Engineer: The target is a bacterial arsenate reductase, an enzyme that reduces arsenate to arsenite. Its site for our nanobody spans helices and neighbouring loops.

Target sequence: MSVTLYHNPACGTSRNVLAMIRAAGIEPVVVEYLKTPPTRAELDGLAARLVVPVRDLLRVRGTPYAELGLDDPALTDGQILDAIAAHPVLLNRPVVMTDQAARPCRPKEILFEILPQARPATP

Starting nanobody: EVQLVESGGGVVQPGGSLRLSCAASGFTLSLYNMYWYRQAAGIERELIASIGPFGRTKYVDSVKGRFTISRDNSENTMYLQMNSLRAEDTGLYYCAKIEFIYDIESDDFTKELYWGQGTLVTVSS

Modelled complex:
């Protein structure tokens, strides 16, 4: 089982999702994407696994989203991924990727949709 | 390093045309908001045109219909086509790039402009 987490340690949701993955007995590959920005090729691999539109990868608040004109609904997935590669702050965190699926996990409980073993067990 | 080099300025008669170039290095020009400013003798630089990463252009009223901003991504170069030039268009023309400076600790960003050296346009009869 391979799990990758695109992580910002300054973000509470990102920290909570990391803790939830670890509580399930999984040590994820943690990518601090603001320190080690994903390449466009890495973003293509993420996009291939997304179970949501690529546009859901975009973070609005606290980013140059509006300044870059990213609100245009006619933008292609490729244009969005190019913008994220150039401006990593645009990545909506946390993003969780398994071998089969990926998506932003905001709120944190969305993690369970792609990593069901992270659900708390009942006796 | 980021560099912007303007060229194409010169002396032209009223009604004439010039095409300015802004060659960029150290960054991919098409991924940023880019600007043309001009500065007449005596004071403040004036924003005259902008182009965004996805091709949206904006112009101040004084140049609309006369000036056209464009870019060639393969040459990493921005252009300003200036037609129907007037004496009041005389000045030093600069290209500029906005930079977003992100602070991981505050999770916020600030904006700075990087400028070229300028190219002089003189419109005189």
């Amino acid at each position: 089982m391979s799990v990758t987490l695109y992580h910002n340690p300054a973000c509470g949701t990102s920290r909570n999702v990391l803790a939830m993955i670890r509580a399930a007995g999984i040590e994820p590959v943690v990518v601090e994407y603001l320190k080690t920005p994903p390449t466009r090729a890495e973003l293509d691999g993420l996009a291939a696994r997304l179970v949501v539109p690529v546009r859901d990868l975009l973070r609005v608040r606290g980013t140059p989203y509006a300044e870059l004109g990213l609100d245009d609904p006619a933008l292609t997935d490729g244009q969005i991924l190019d913008a994220i590669a150039a401006h990593p702050v645009l990545l909506n965190r946390p993003v969780v990727m398994t071998d089969q699926a990926a998506r932003p996990c905001r709120p944190k409980e969305i993690l369970f949709e792609i990593l069901p073993q992270a659900r708390p067990a009942t006796p | 390093e980021v560099q912007l080099v303007e060229s194409g300025g010169g002396v032209v008669q009223p009604g004439g045309s010039l095409r300015l170039s802004c060659a960029a290095s150290g960054f991919t020009l098409s991924l940023y908001n880019m600007y043309w400013y001009r500065q007449a003798a005596g004071i403040e630089r004036e924003l005259i045109a902008s182009i965004g990463p996805f091709g949206r252009t904006k112009y101040v009223d004084s140049v609309k219909g006369r000036f056209t901003i464009s870019r060639d991504n393969s040459e990493n170069t921005m252009y300003l086509q200036m037609n129907s030039l007037r004496a009041e268009d005389t000045g030093l023309y600069y290209c500029a790039k906005i930079e977003f400076i992100y602070d991981i600790e505050s999770d916020d960003f600030t904006k700075e402009l990087y400028w070229g050296q300028g190219t002089l346009v003189t419109v005189s009869s």

Analyst: Every structure and outcome here is computed, not measured. Numbering is sequential along each chain, with no antibody scheme. Each mutant is compared with the template, meaning the best design so far.

Engineer: In the binder's CDR3, Asp107 forms salt bridges with target Arg59 and Arg93. What does D107E do?

Analyst: It scores level with the template, so Asp stays. Glu keeps those bridges and adds a hydrogen bond to target Asn8. The shared negative charge probably matters more than the reach.

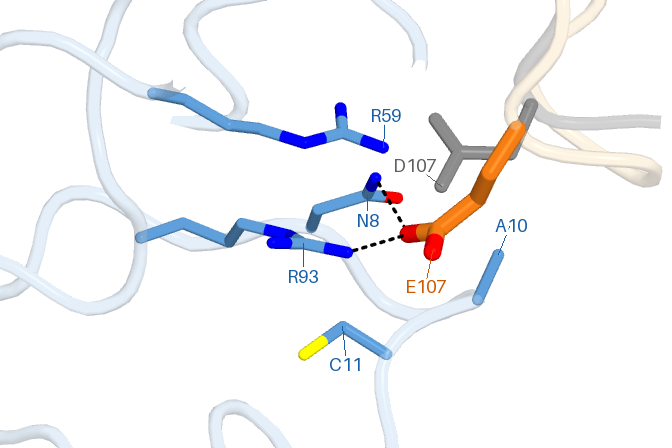
D107E near target Asn8, Arg59 and Arg93, with the old side chain gray, the new one orange and target residues blue. In every panel, a dashed line is a polar contact in that particular model; a bond that most other predictions lack is treated as absent in the text.

Engineer: Leu31 in CDR1 rests on target Ala86 and makes a backbone hydrogen bond to His87. How about L31N?

Analyst: The modelled interaction gets stronger, and this becomes the template. Asn keeps the same contacts, while binder Phe100 loses touch with target His87. The contacts don't explain the gain, though a polar residue may suit a partly exposed spot.

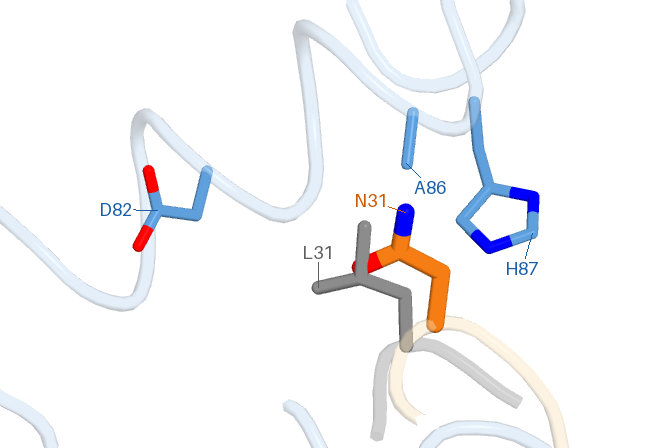
L31N beside target Asp82, Ala86 and His87.

Engineer: And I104R, where the CDR3 isoleucine lies against target Leu34?

Analyst: There is no real change, and Ile stays. Arg only grazes target Ala10, and binder Phe100 regains target His87. This position's contact with Leu34 seems dispensable.

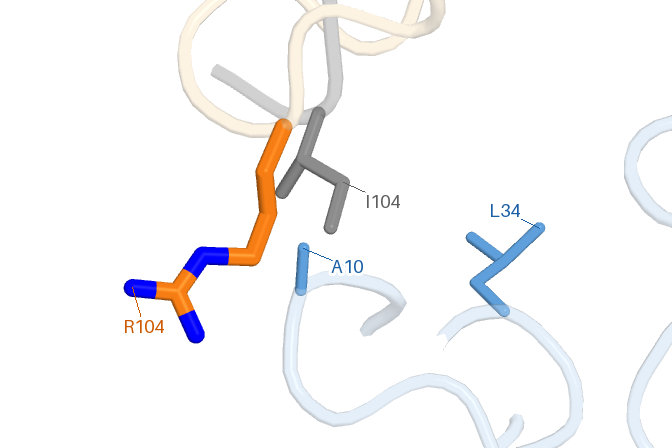
I104R with target Ala10 and Leu34.

Engineer: Phe54 in CDR2 sits among target Leu68, Gly69, Leu70, Leu75 and Gln79. What happens with F54Y?

Analyst: It scores far below the template and is dropped. No reliable pose emerges, so its contacts are unknown. Possibly the added hydroxyl finds neither room nor a partner in this largely nonpolar patch.

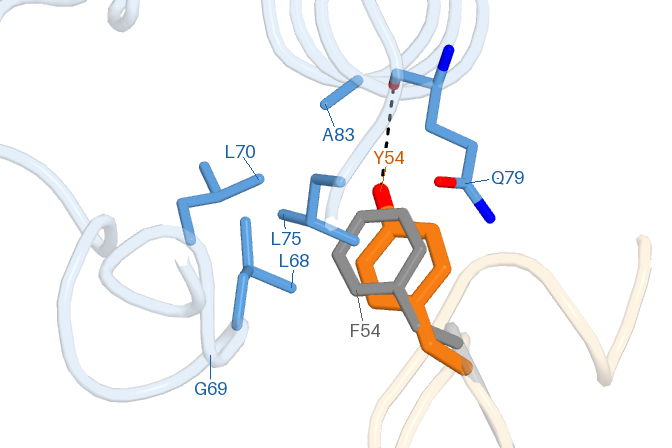
F54Y with target Leu68, Leu70, Leu75 and Gln79.

Engineer: Y102F removes a hydroxyl in CDR3, where Tyr102 touches target Leu34 and Val89. How does it fare?

Analyst: About the same, so the template keeps Tyr. Phe meets the same residues, which suggests that the ring supplies the contact.

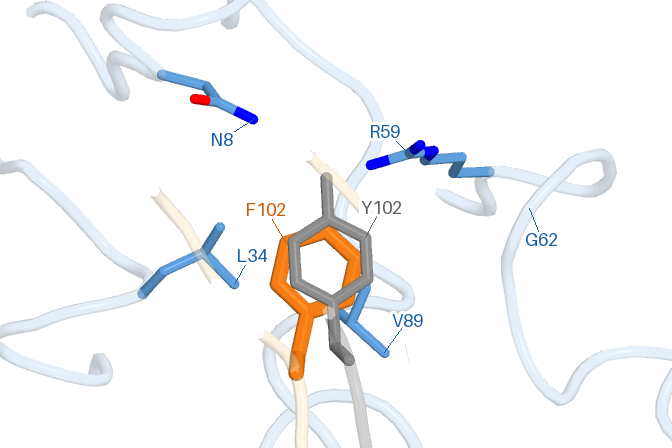
Y102F near target Leu34 and Val89.

Engineer: Ile98 in CDR3 has no lasting contact with the target. What about I98E?

Analyst: This mutant outperforms the template in silico and replaces it. Glu makes no lasting contact either, so the interface offers no direct explanation. An effect on loop shape or overall charge is conceivable.

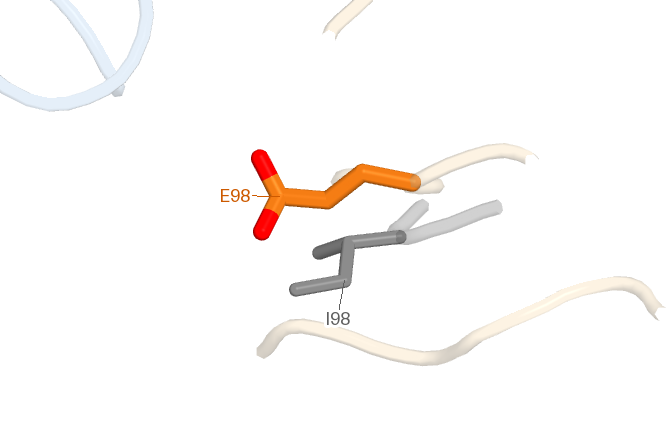
I98E, with no target residue close enough to be drawn.

Engineer: Binder Asn31 touches target Ala86 and has that backbone bond to His87. What follows from N31I?

Analyst: The modelled interaction gets much weaker, and Asn stays. Ile still touches Ala86, but the hydrogen bond is gone. Unlike Leu and Asn, Ile branches right beside the backbone, which may disturb the geometry that bond needs.

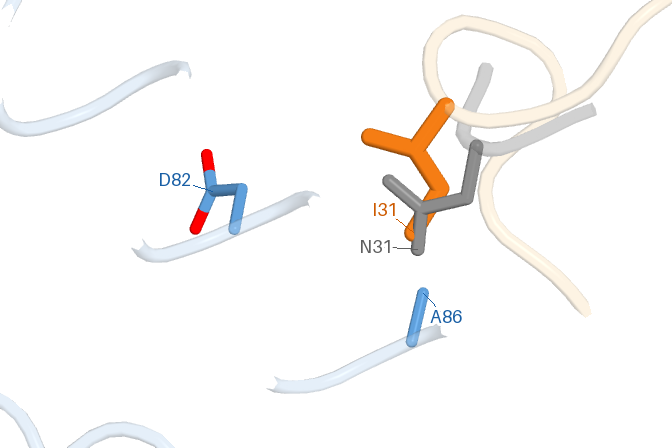
N31I beside target Asp82 and Ala86.

Engineer: Phe100 in CDR3 currently lies against target Pro64, Glu67, Leu68 and His87. How does F100I compare?

Analyst: It scores below the template, so Phe remains. Ile reaches only Pro64, and binder Phe109 loses its contact with target Glu67. A smaller, branched side chain apparently cannot span the surface that a flat ring covers.

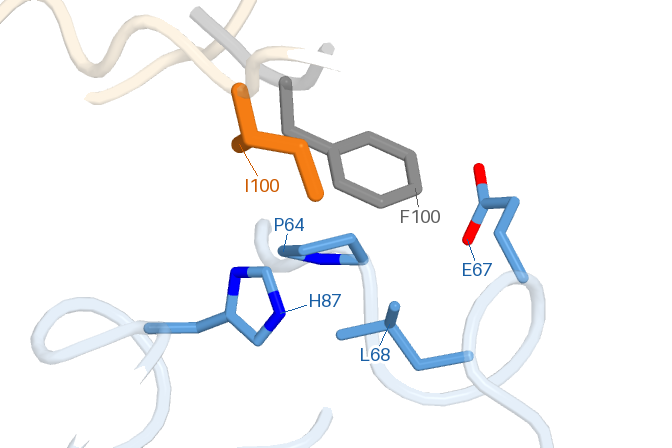
F100I with target Pro64, Glu67, Leu68 and His87.

Engineer: Phe109, also in CDR3, covers target Gly62, Thr63, Pro64 and Glu67. What does F109N give?

Analyst: The mutant underperforms by a wide margin in silico and is set aside. Asn trades that packing for a hydrogen bond to the backbone of Gly62. Since water competes for such bonds, this is probably poor compensation for the ring.

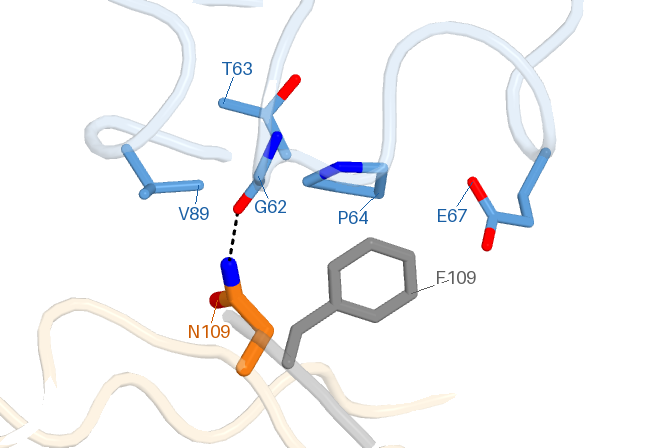
F109N with target Gly62, Thr63, Pro64 and Glu67.

Engineer: P53M and K111S come together. Pro53 in CDR2 contacts target Leu68, while Lys111 in CDR3, initially salt-bridged to target Glu67, now only brushes it. What is the result?

Analyst: The pair scores above the template, and both swaps carry forward. Met keeps Leu68 and extends to target Asp82 and Ala83. Ser has no persistent contact, and binder Phe54 loses target Gly69. Methionine's longer reach is a plausible cause, but neither swap appears alone, so the credit can't be assigned.

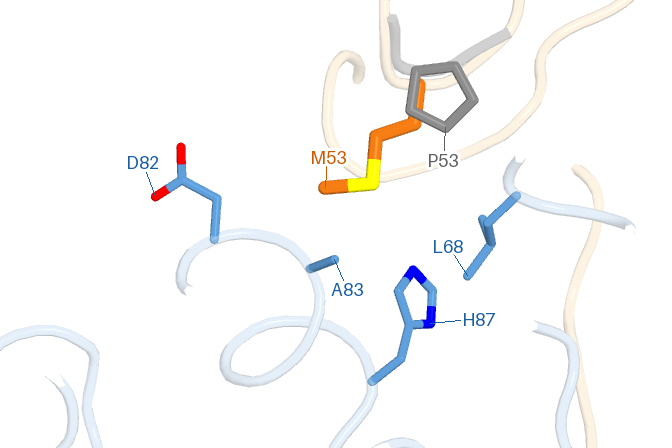
P53M near target Leu68, Asp82 and Ala83.

Engineer: Binder Asn31 still has its contacts with target Ala86 and His87. And N31D?

Analyst: It ties with the template, roughly speaking, so Asn is retained. Asp preserves both the packing and the backbone bond. A short polar side chain seems to fit here, charged or not.

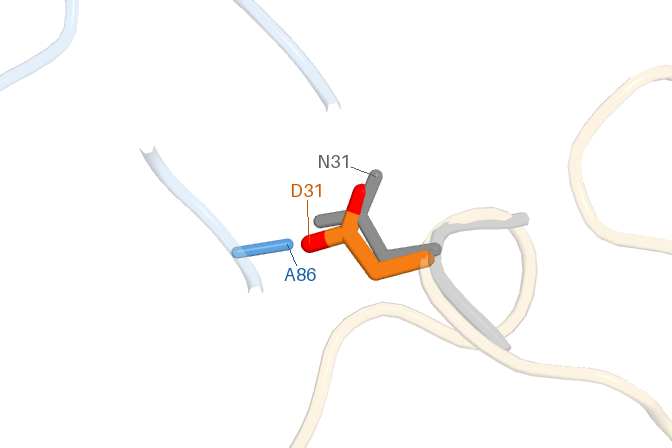
N31D beside target Ala86.

Engineer: Tyr32 in CDR1 leans on target His87, and binder Met53 on target Leu68, Asp82 and Ala83. What about Y32S with M53R?

Analyst: Together they score far below the template, and neither is kept. The prediction settles on no trustworthy pose. Losing the ring against His87 could be responsible, as could putting a bulky charge beside Leu68, but the effects can't be separated.

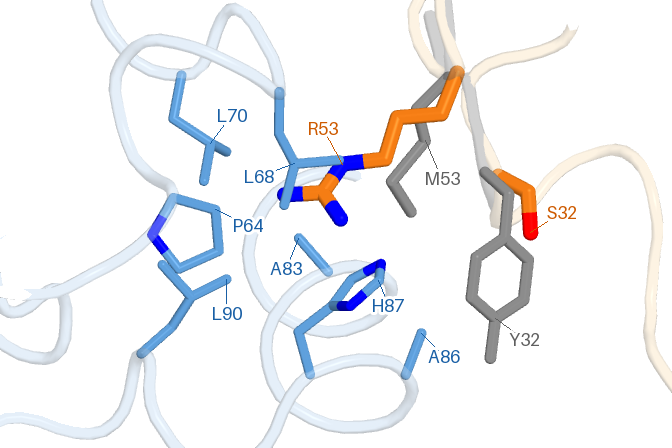
M53R and Y32S laid onto the earlier design's pose, near target Leu68, Ala83 and His87.

Engineer: Binder Phe100 spans target Pro64, Glu67, Leu68 and His87. How does F100Y do?

Analyst: The modelled interaction holds steady, and Phe stays. Tyr touches all the same residues. Taken with the Ile result, this suggests that the position needs a ring and has room for a hydroxyl.

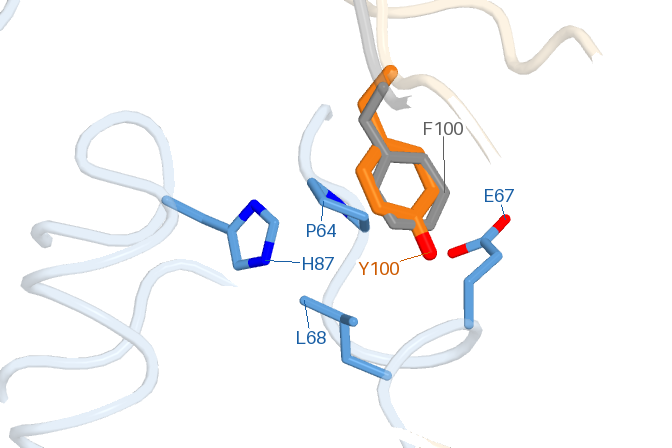
F100Y with target Pro64, Glu67, Leu68 and His87.

Engineer: Binder Phe54 now contacts target Leu70, Leu75 and Gln79, and binder Asp107 pairs with target Arg59 and Arg93. What do F54I and D107M do together?

Analyst: They underperform in silico, leaving the template unchanged. Ile touches target Gly69, Asp72 and Leu75, while Met merely skims target Arg59, Gly62 and Arg93. Binder Met53 also loses target Asp82. The missing salt bridges, the shifted packing or both could account for the decline.

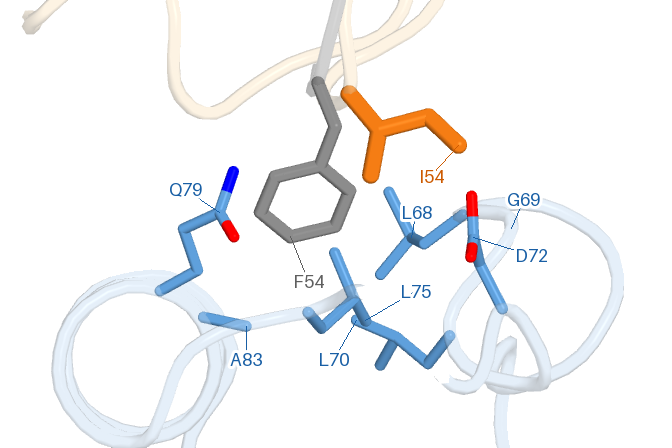
F54I among target Gly69, Leu70, Asp72, Leu75 and Gln79.

Engineer: And F54L by itself, replacing the same ring against target Leu70, Leu75 and Gln79?

Analyst: The modelled interaction gets weaker, so Phe is kept. Leu contacts target Gly69 and Leu75 but misses Leu70 and Gln79, and binder Met53 again loses target Asp82. Being nonpolar appears insufficient. Given the Tyr result too, this patch probably prefers the shape of a plain phenyl ring.

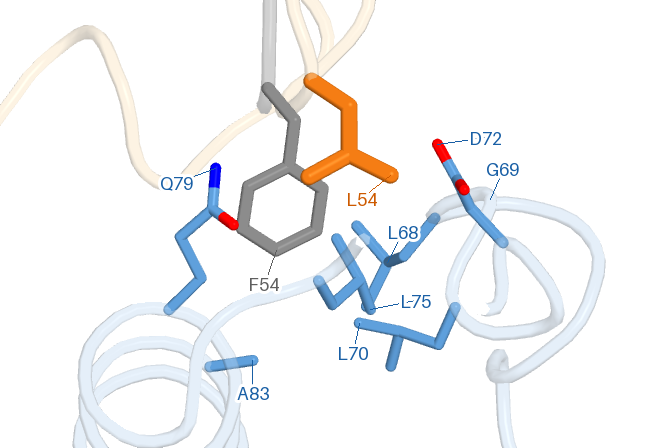
F54L among target Gly69, Leu70, Leu75 and Gln79.

Engineer: Which design ranks highest overall?

Analyst: The one carrying L31N, P53M, I98E and K111S. It scores far above the start, and its interface is predicted with confidence.

Its sequence: EVQLVESGGGVVQPGGSLRLSCAASGFTLSNYNMYWYRQAAGIERELIASIGMFGRTKYVDSVKGRFTISRDNSENTMYLQMNSLRAEDTGLYYCAKEEFIYDIESDDFTSELYWGQGTLVTVSS

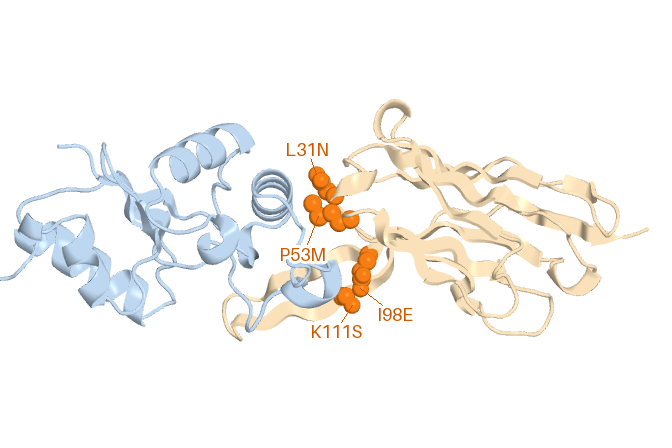
The whole final complex, with the target pale blue, the binder pale orange and side chains that differ from the start as orange spheres.

Engineer: So what does this target want from a binder?

Analyst: The predictions favor aromatic packing at the binder's positions 54, 100 and 109. That means Phe54 against target Leu70, Leu75 and Gln79, Phe or Tyr at 100 across target Pro64, Glu67, Leu68 and His87, and Phe109 over the target's stretch from Gly62 to Pro64. They also favor Asn or Asp at binder position 31, with the backbone bond to target His87 intact.

Binder position 107 takes either Asp or Glu opposite target Arg59 and Arg93, position 102 takes Tyr or Phe, and 104 tolerates Arg as well as Ile. Met53 and Ser111 are favored as a pair, and Glu98 helps without a steady target contact.

The predictions argue against Ile at 31 or 100, Tyr or Leu at 54, and Asn at 109. They also disfavor combining Ser32 with Arg53, or Ile54 with Met107.